Side-chain swaps in a minibinder against carbonic anhydrase

The target is a carbonic anhydrase, with this sequence: MQILEQVLAANQTFTKNLSDQFVHYFSEPSKMPKRQLAIFTCMDTRLVDFLEPAMGIKRGEAKVIKNAGNSVTGPFEATIRSLIVGIFELGVKEVFVIGHLDCGVSHTTSQGLTEKMLARGISPDAIKMIEKELEDWLDHFHHPINNVKEVVDKIHNNPLIPKDVPIHGLMFNPHTGELEVVVNGY

The starting design is a minibinder of 67 residues: SAEETIRDGANFLKETLEELAIYIVIMRAQGEQTGDKEKSERLIQKKIDDFEDLVQIYRDIVKRLLQ

The binder meets the target with two helices. At one end of the site, both lie against a helical stretch of the target that displays the nonpolar Met129 and Ile130 among charged residues, including Asp125, Lys128, Lys132, Glu133 and Asp136. At the other end, the binder's first helix reaches the target's Pro75, Phe76, Asn157 and Pro159.

Every structure and effect we discuss comes from computer prediction, and none is confirmed by experiment. Each round makes one or more swaps in the parent, meaning the best design so far, and is compared with it.

Round 1. We begin with Q33R, which is favored by the calculation. Gln33, on the binder's first helix, touches only the target's Pro159. Arginine hydrogen-bonds to the target backbone at His156, Asn158 and Ile161, and rests against Asn158, Pro159 and Lys163. Its long side chain ends in a fan of hydrogen-bond donors, which probably suits the carbonyl oxygens along this loop. This design becomes the parent.

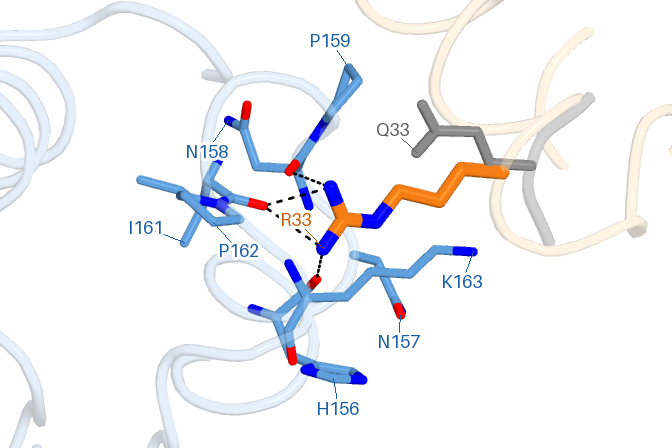
Q33R beside target residues His156 to Pro159 and Ile161 to Lys163, with the old side chain gray, the new one orange and the target's residues blue. Throughout, dashed lines are the polar contacts of just the one model drawn; the description keeps to bonds found in a majority of the models.

Round 2. R33W + L54Y is predicted to be severely damaging. Tryptophan replaces the arginine that bonds to the target loop, and tyrosine replaces a second-helix leucine lying on the target's Met129. Neither new residue can be placed reliably, so we have no new contacts to interpret. Lost hydrogen bonds or added bulk could be responsible. The parent stays.

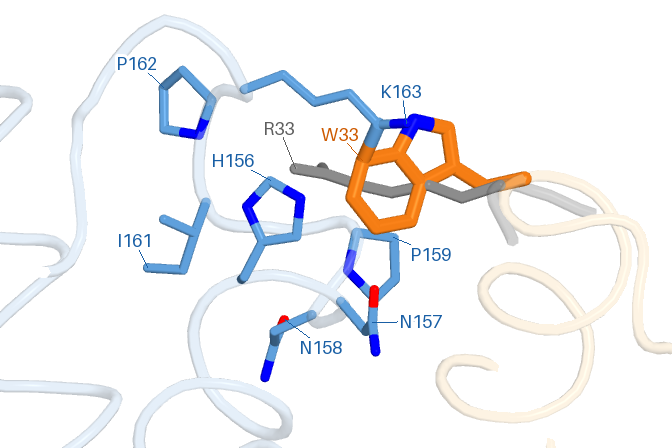
R33W with the target's His156, Asn158, Pro159 and Ile161.

Round 3. I26L is predicted to be tolerated, with essentially no change. The binder's Ile26 sits against the target's Pro75, Phe76 and Pro159. Leucine keeps those neighbors and also reaches Leu160. This nonpolar patch seems to accept either shape, and the extra contact brings no evident gain, so we keep isoleucine.

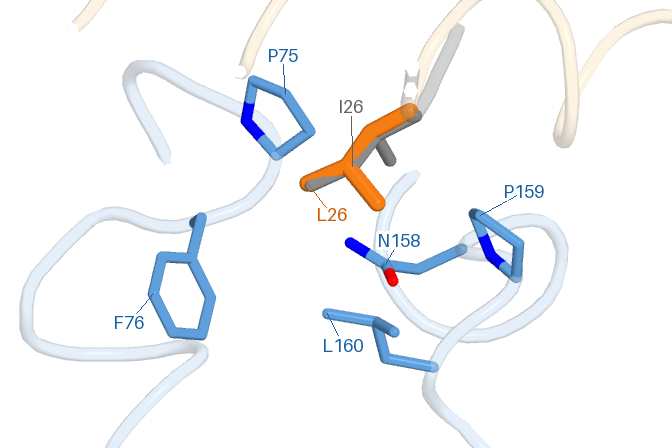
I26L with the target's Pro75, Phe76, Pro159 and Leu160.

Round 4. With R33W + K47I, we expect a much weaker binder. Again the model gives no trustworthy placement for either new side chain. Lys47, on the binder's second helix, has no consistent contact with the target in the parent. Suspicion therefore falls on R33W, shared with round 2, though neither round tests it alone. We keep neither swap.

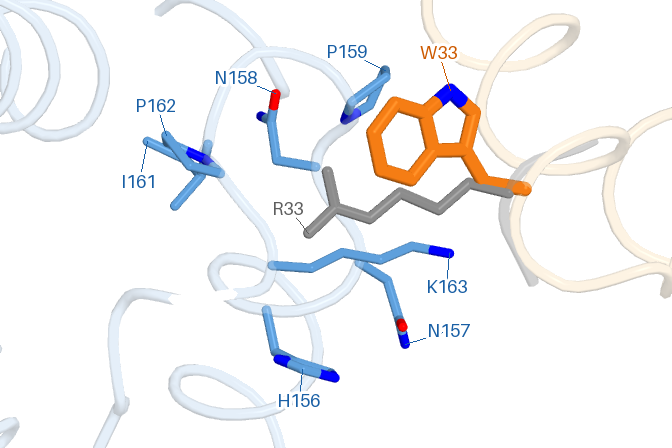
R33W alongside the target segment from His156 to Lys163.

Round 5. The calculation strongly disfavors F12H + R33Q. On the binder's first helix, histidine preserves Phe12's contacts with the target's Met129 and Ile130 and adds a hydrogen bond to the Met129 backbone. Glutamine at 33, however, gives up the loop hydrogen bonds and touches only Pro159. The binder's Ile26 also loses the target's Phe76, and its Met27 loses Pro75. Undoing round 1 plausibly explains part of the drop, but the histidine may contribute too. The parent is unchanged.

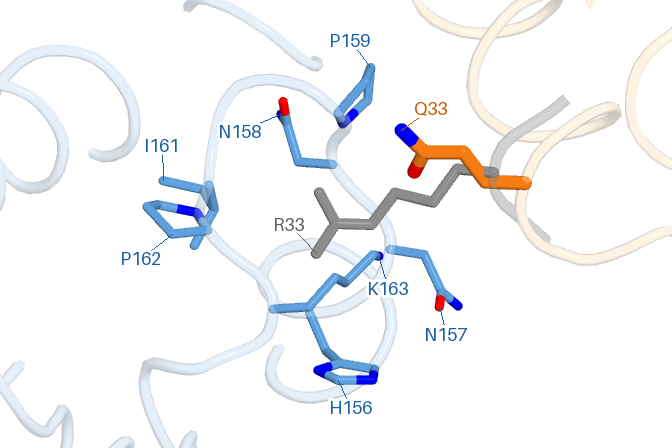
R33Q with the target's His156, Asn158, Pro159 and Ile161.

Round 6. R33E is disfavored by the calculation. Glutamate stays on the target's Pro159 and forms a salt bridge with Lys163, but a carboxylate cannot donate hydrogen bonds to backbone carbonyls. Pairing with the nearby charge apparently repays only part of what arginine provides, and Arg33 remains.

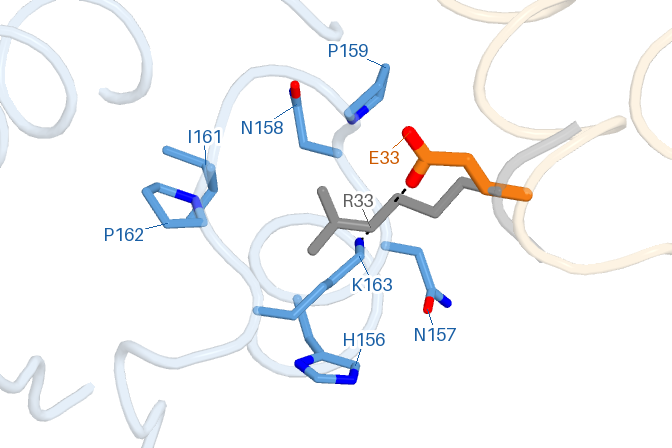
R33E with the target's Pro159, Lys163 and neighboring residues.

Round 7. For R33L, the prediction is a much weaker binder. Leucine touches only the target's Lys163, with neither arginine's hydrogen bonds nor glutamate's salt bridge. Nonpolar contact alone seems a poor match for this loop, and we set the swap aside.

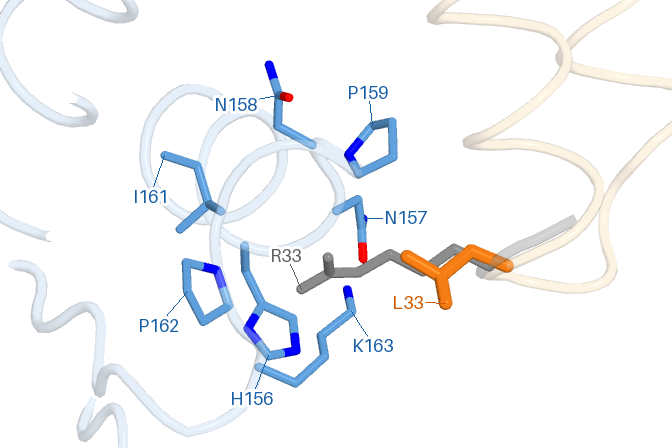
R33L with the target's Asn158, Pro159, Ile161 and Lys163.

Round 8. I61R is predicted to be damaging. Ile61, on the binder's second helix, lies against the target's Asp125 and Met129. Arginine makes a salt bridge with Asp125 but leaves Met129. Elsewhere, the binder's Thr5 loses Asp125, and its Arg33 slips off the target's Asn158 and nears the like-charged Lys163. Since the binder's Arg64 already pairs with Asp125, another positive charge may be worth less than the nonpolar contact it replaces. Ile61 stays.

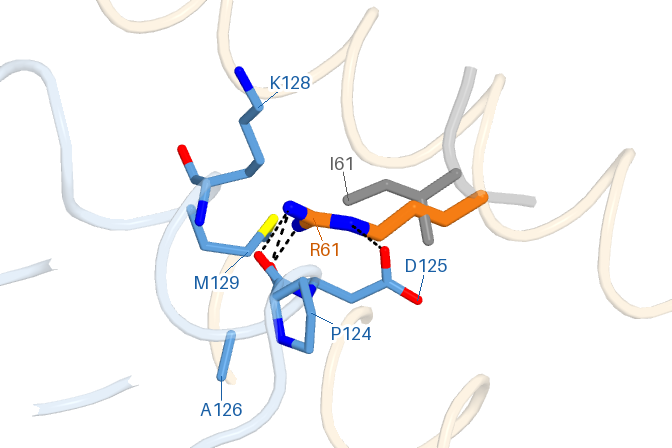
I61R with the target's Asp125, Lys128 and Met129.

Round 9. F12K + I57V is predicted to be advantageous. Like phenylalanine, lysine at 12 lies across the target's Met129 and Ile130, and it adds a salt bridge to Glu133. Lysine can do both because its charge sits at the end of a hydrocarbon stem. On the second helix, valine maintains Ile57's contact with the target's Lys128. The salt bridge is the likelier source of the gain, but the swaps arrive together, and both pass into the new parent.

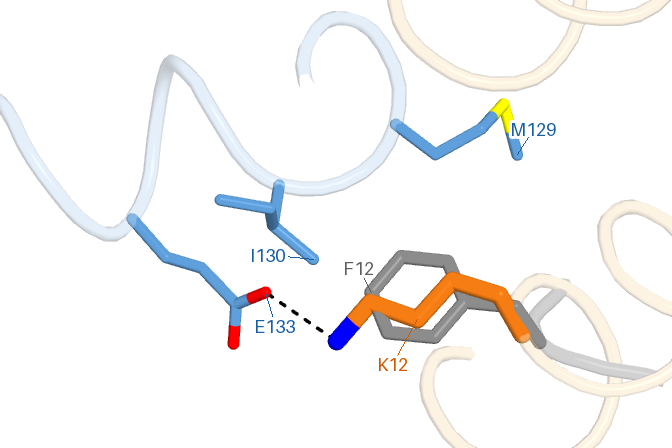
F12K with the target's Met129, Ile130 and Glu133.

Round 10. K46D comes out neutral in the calculation. Lys46, on the binder's second helix, pairs with the target's Asp136 but also sits near the positive Lys132. Aspartate makes no lasting contact with the target. Removing an attraction and a repulsion together may roughly cancel, and the parent keeps its lysine.

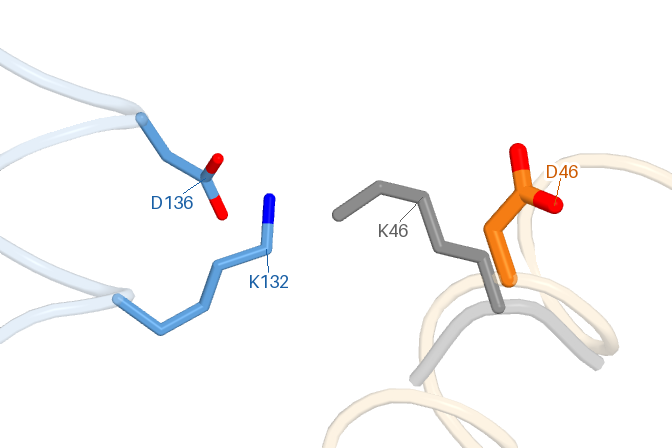
K46D with the target's Lys132 and Asp136.

Round 11. K12L is strongly disfavored by the calculation. Leucine holds on to the target's Met129 but loses both Ile130 and the salt bridge to Glu133. The binder's Glu19 is no longer close to Glu133, yet relief from that repulsion evidently does not compensate. This single swap shows that position 12 matters, probably through both reach and charge. We retain Lys12.

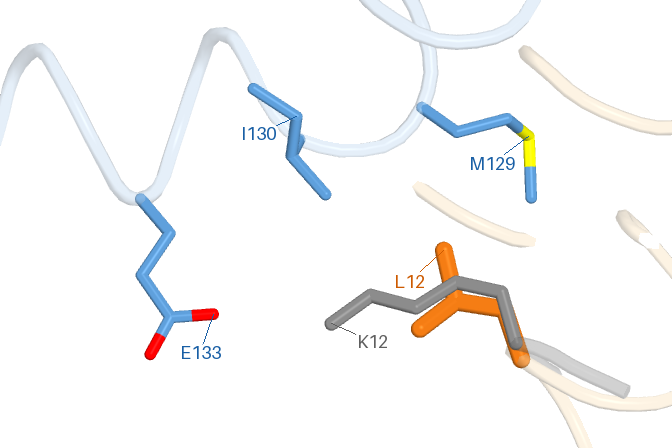
K12L with the target's Met129, Ile130 and Glu133.

Round 12. K12I + T34I is expected to give a weaker binder. Isoleucine at 12, like leucine, touches only the target's Met129. At 34, near the end of the first helix, isoleucine contacts the target's Asn157 just as threonine does, while the binder's Arg33 comes close to the positive Lys163. The losses at 12 fit round 11, though we cannot separate out the effect of T34I. Neither swap is carried forward.

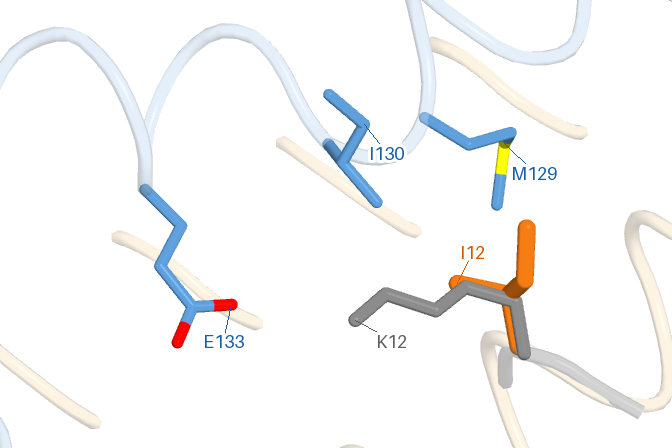
K12I with the target's Met129, Ile130 and Glu133.

Round 13. The calculation favors A29M + Y58H. Methionine at 29, on the first helix, rests on the target's Pro159, as alanine does. Histidine at 58, on the second, rests on Met129, as tyrosine does. With the partners unchanged, the contacts do not explain the gain. A longer side chain might cover the proline better, but we cannot credit either swap alone. Both join the parent.

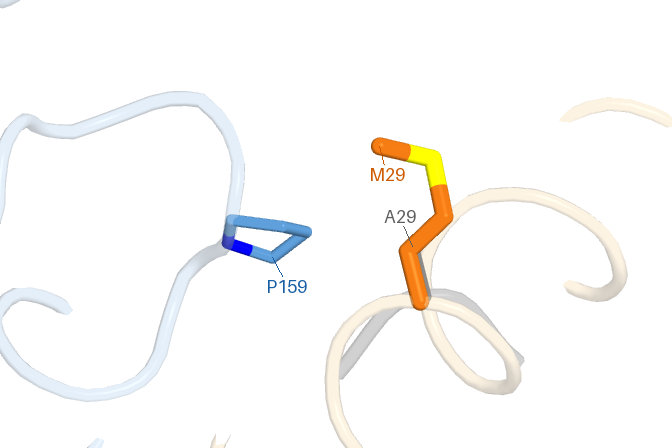
A29M with the target's Pro159.

Round 14. K12F + L54K is predicted to be damaging. Phenylalanine at 12 covers the target's Met129 and Ile130 but cannot pair with Glu133. Lysine at 54 takes over that salt bridge and hydrogen-bonds to the Met129 backbone, in place of leucine's nonpolar contact there. The binder's Val57 also reaches Met129. A bridge to Glu133 is thus not enough by itself: it may matter where the bridge comes from, or Leu54 may be missed. The parent stands.

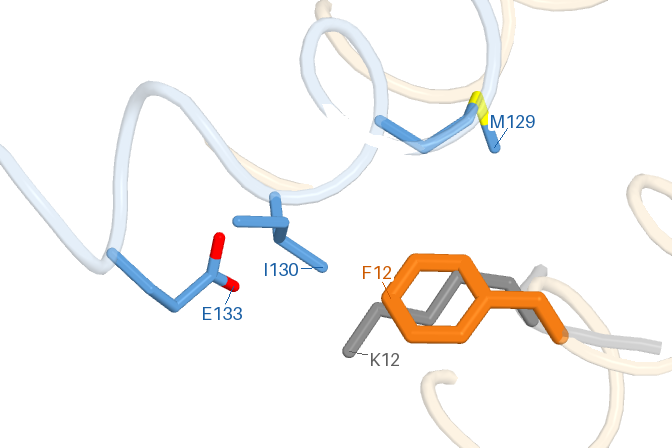
K12F with the target's Met129, Ile130 and Glu133.

Round 15. T5R + R33E is disfavored by the calculation. Arginine at 5, early in the first helix, turns threonine's contact with the target's Asp125 into a salt bridge. Glutamate at 33 loses the backbone hydrogen bonds and this time touches only Pro159. R33E alone is unfavorable in round 6, so it could account for the result, leaving the value of Arg5 unknown. We keep neither.

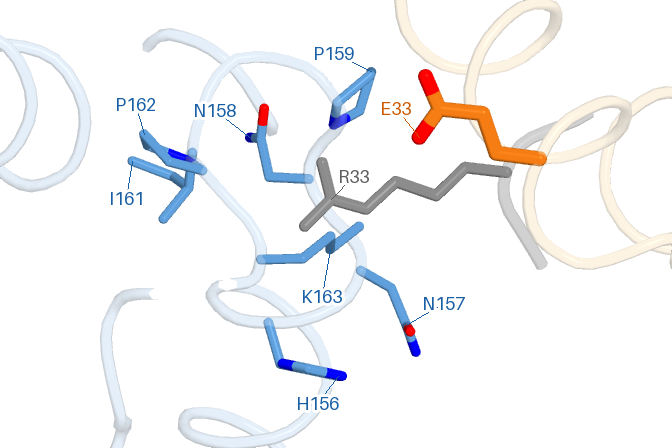
R33E with the target's His156, Asn158, Pro159 and Lys163.

The best design overall is the one from round 13, carrying F12K + A29M + Q33R + I57V + Y58H. It is expected to be a much stronger binder than the starting design, and its interface is modelled with confidence.

Its sequence is: SAEETIRDGANKLKETLEELAIYIVIMRMQGERTGDKEKSERLIQKKIDDFEDLVQVHRDIVKRLLQ

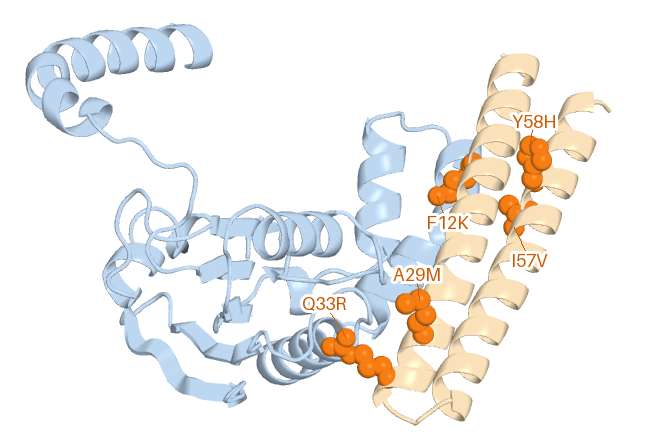
The whole final complex, with the target pale blue, the binder pale orange and the side chains that differ from the start as orange spheres.

So what does this target want? The predictions favor two anchors on the binder's first helix. At 33 they favor arginine, a long hydrogen-bond donor that reaches the target backbone at His156, Asn158 and Ile161. At 12 they favor lysine, which spans the target's Met129 and Ile130 and pairs with Glu133.

Around those anchors, they favor mostly nonpolar contact. The binder's Leu13, Leu54, His58 and Ile61 surround the target's Met129, with Val57 nearby on Lys128 and Arg64 paired with Asp125. The binder's Tyr23, Ile26, Met27 and Met29 cover the patch formed by the target's Pro75, Phe76 and Pro159. Leucine serves about equally at 26, as does aspartate at 46. Met29, Val57 and His58 have support only as members of paired swaps.

The predictions argue against replacing Arg33 with an acidic, nonpolar or shorter side chain, against branched nonpolar residues at 12, and against trading nonpolar contact with the target's Met129 for a new charge. A salt bridge appears most useful here when the side chain that makes it also preserves the packing beneath it.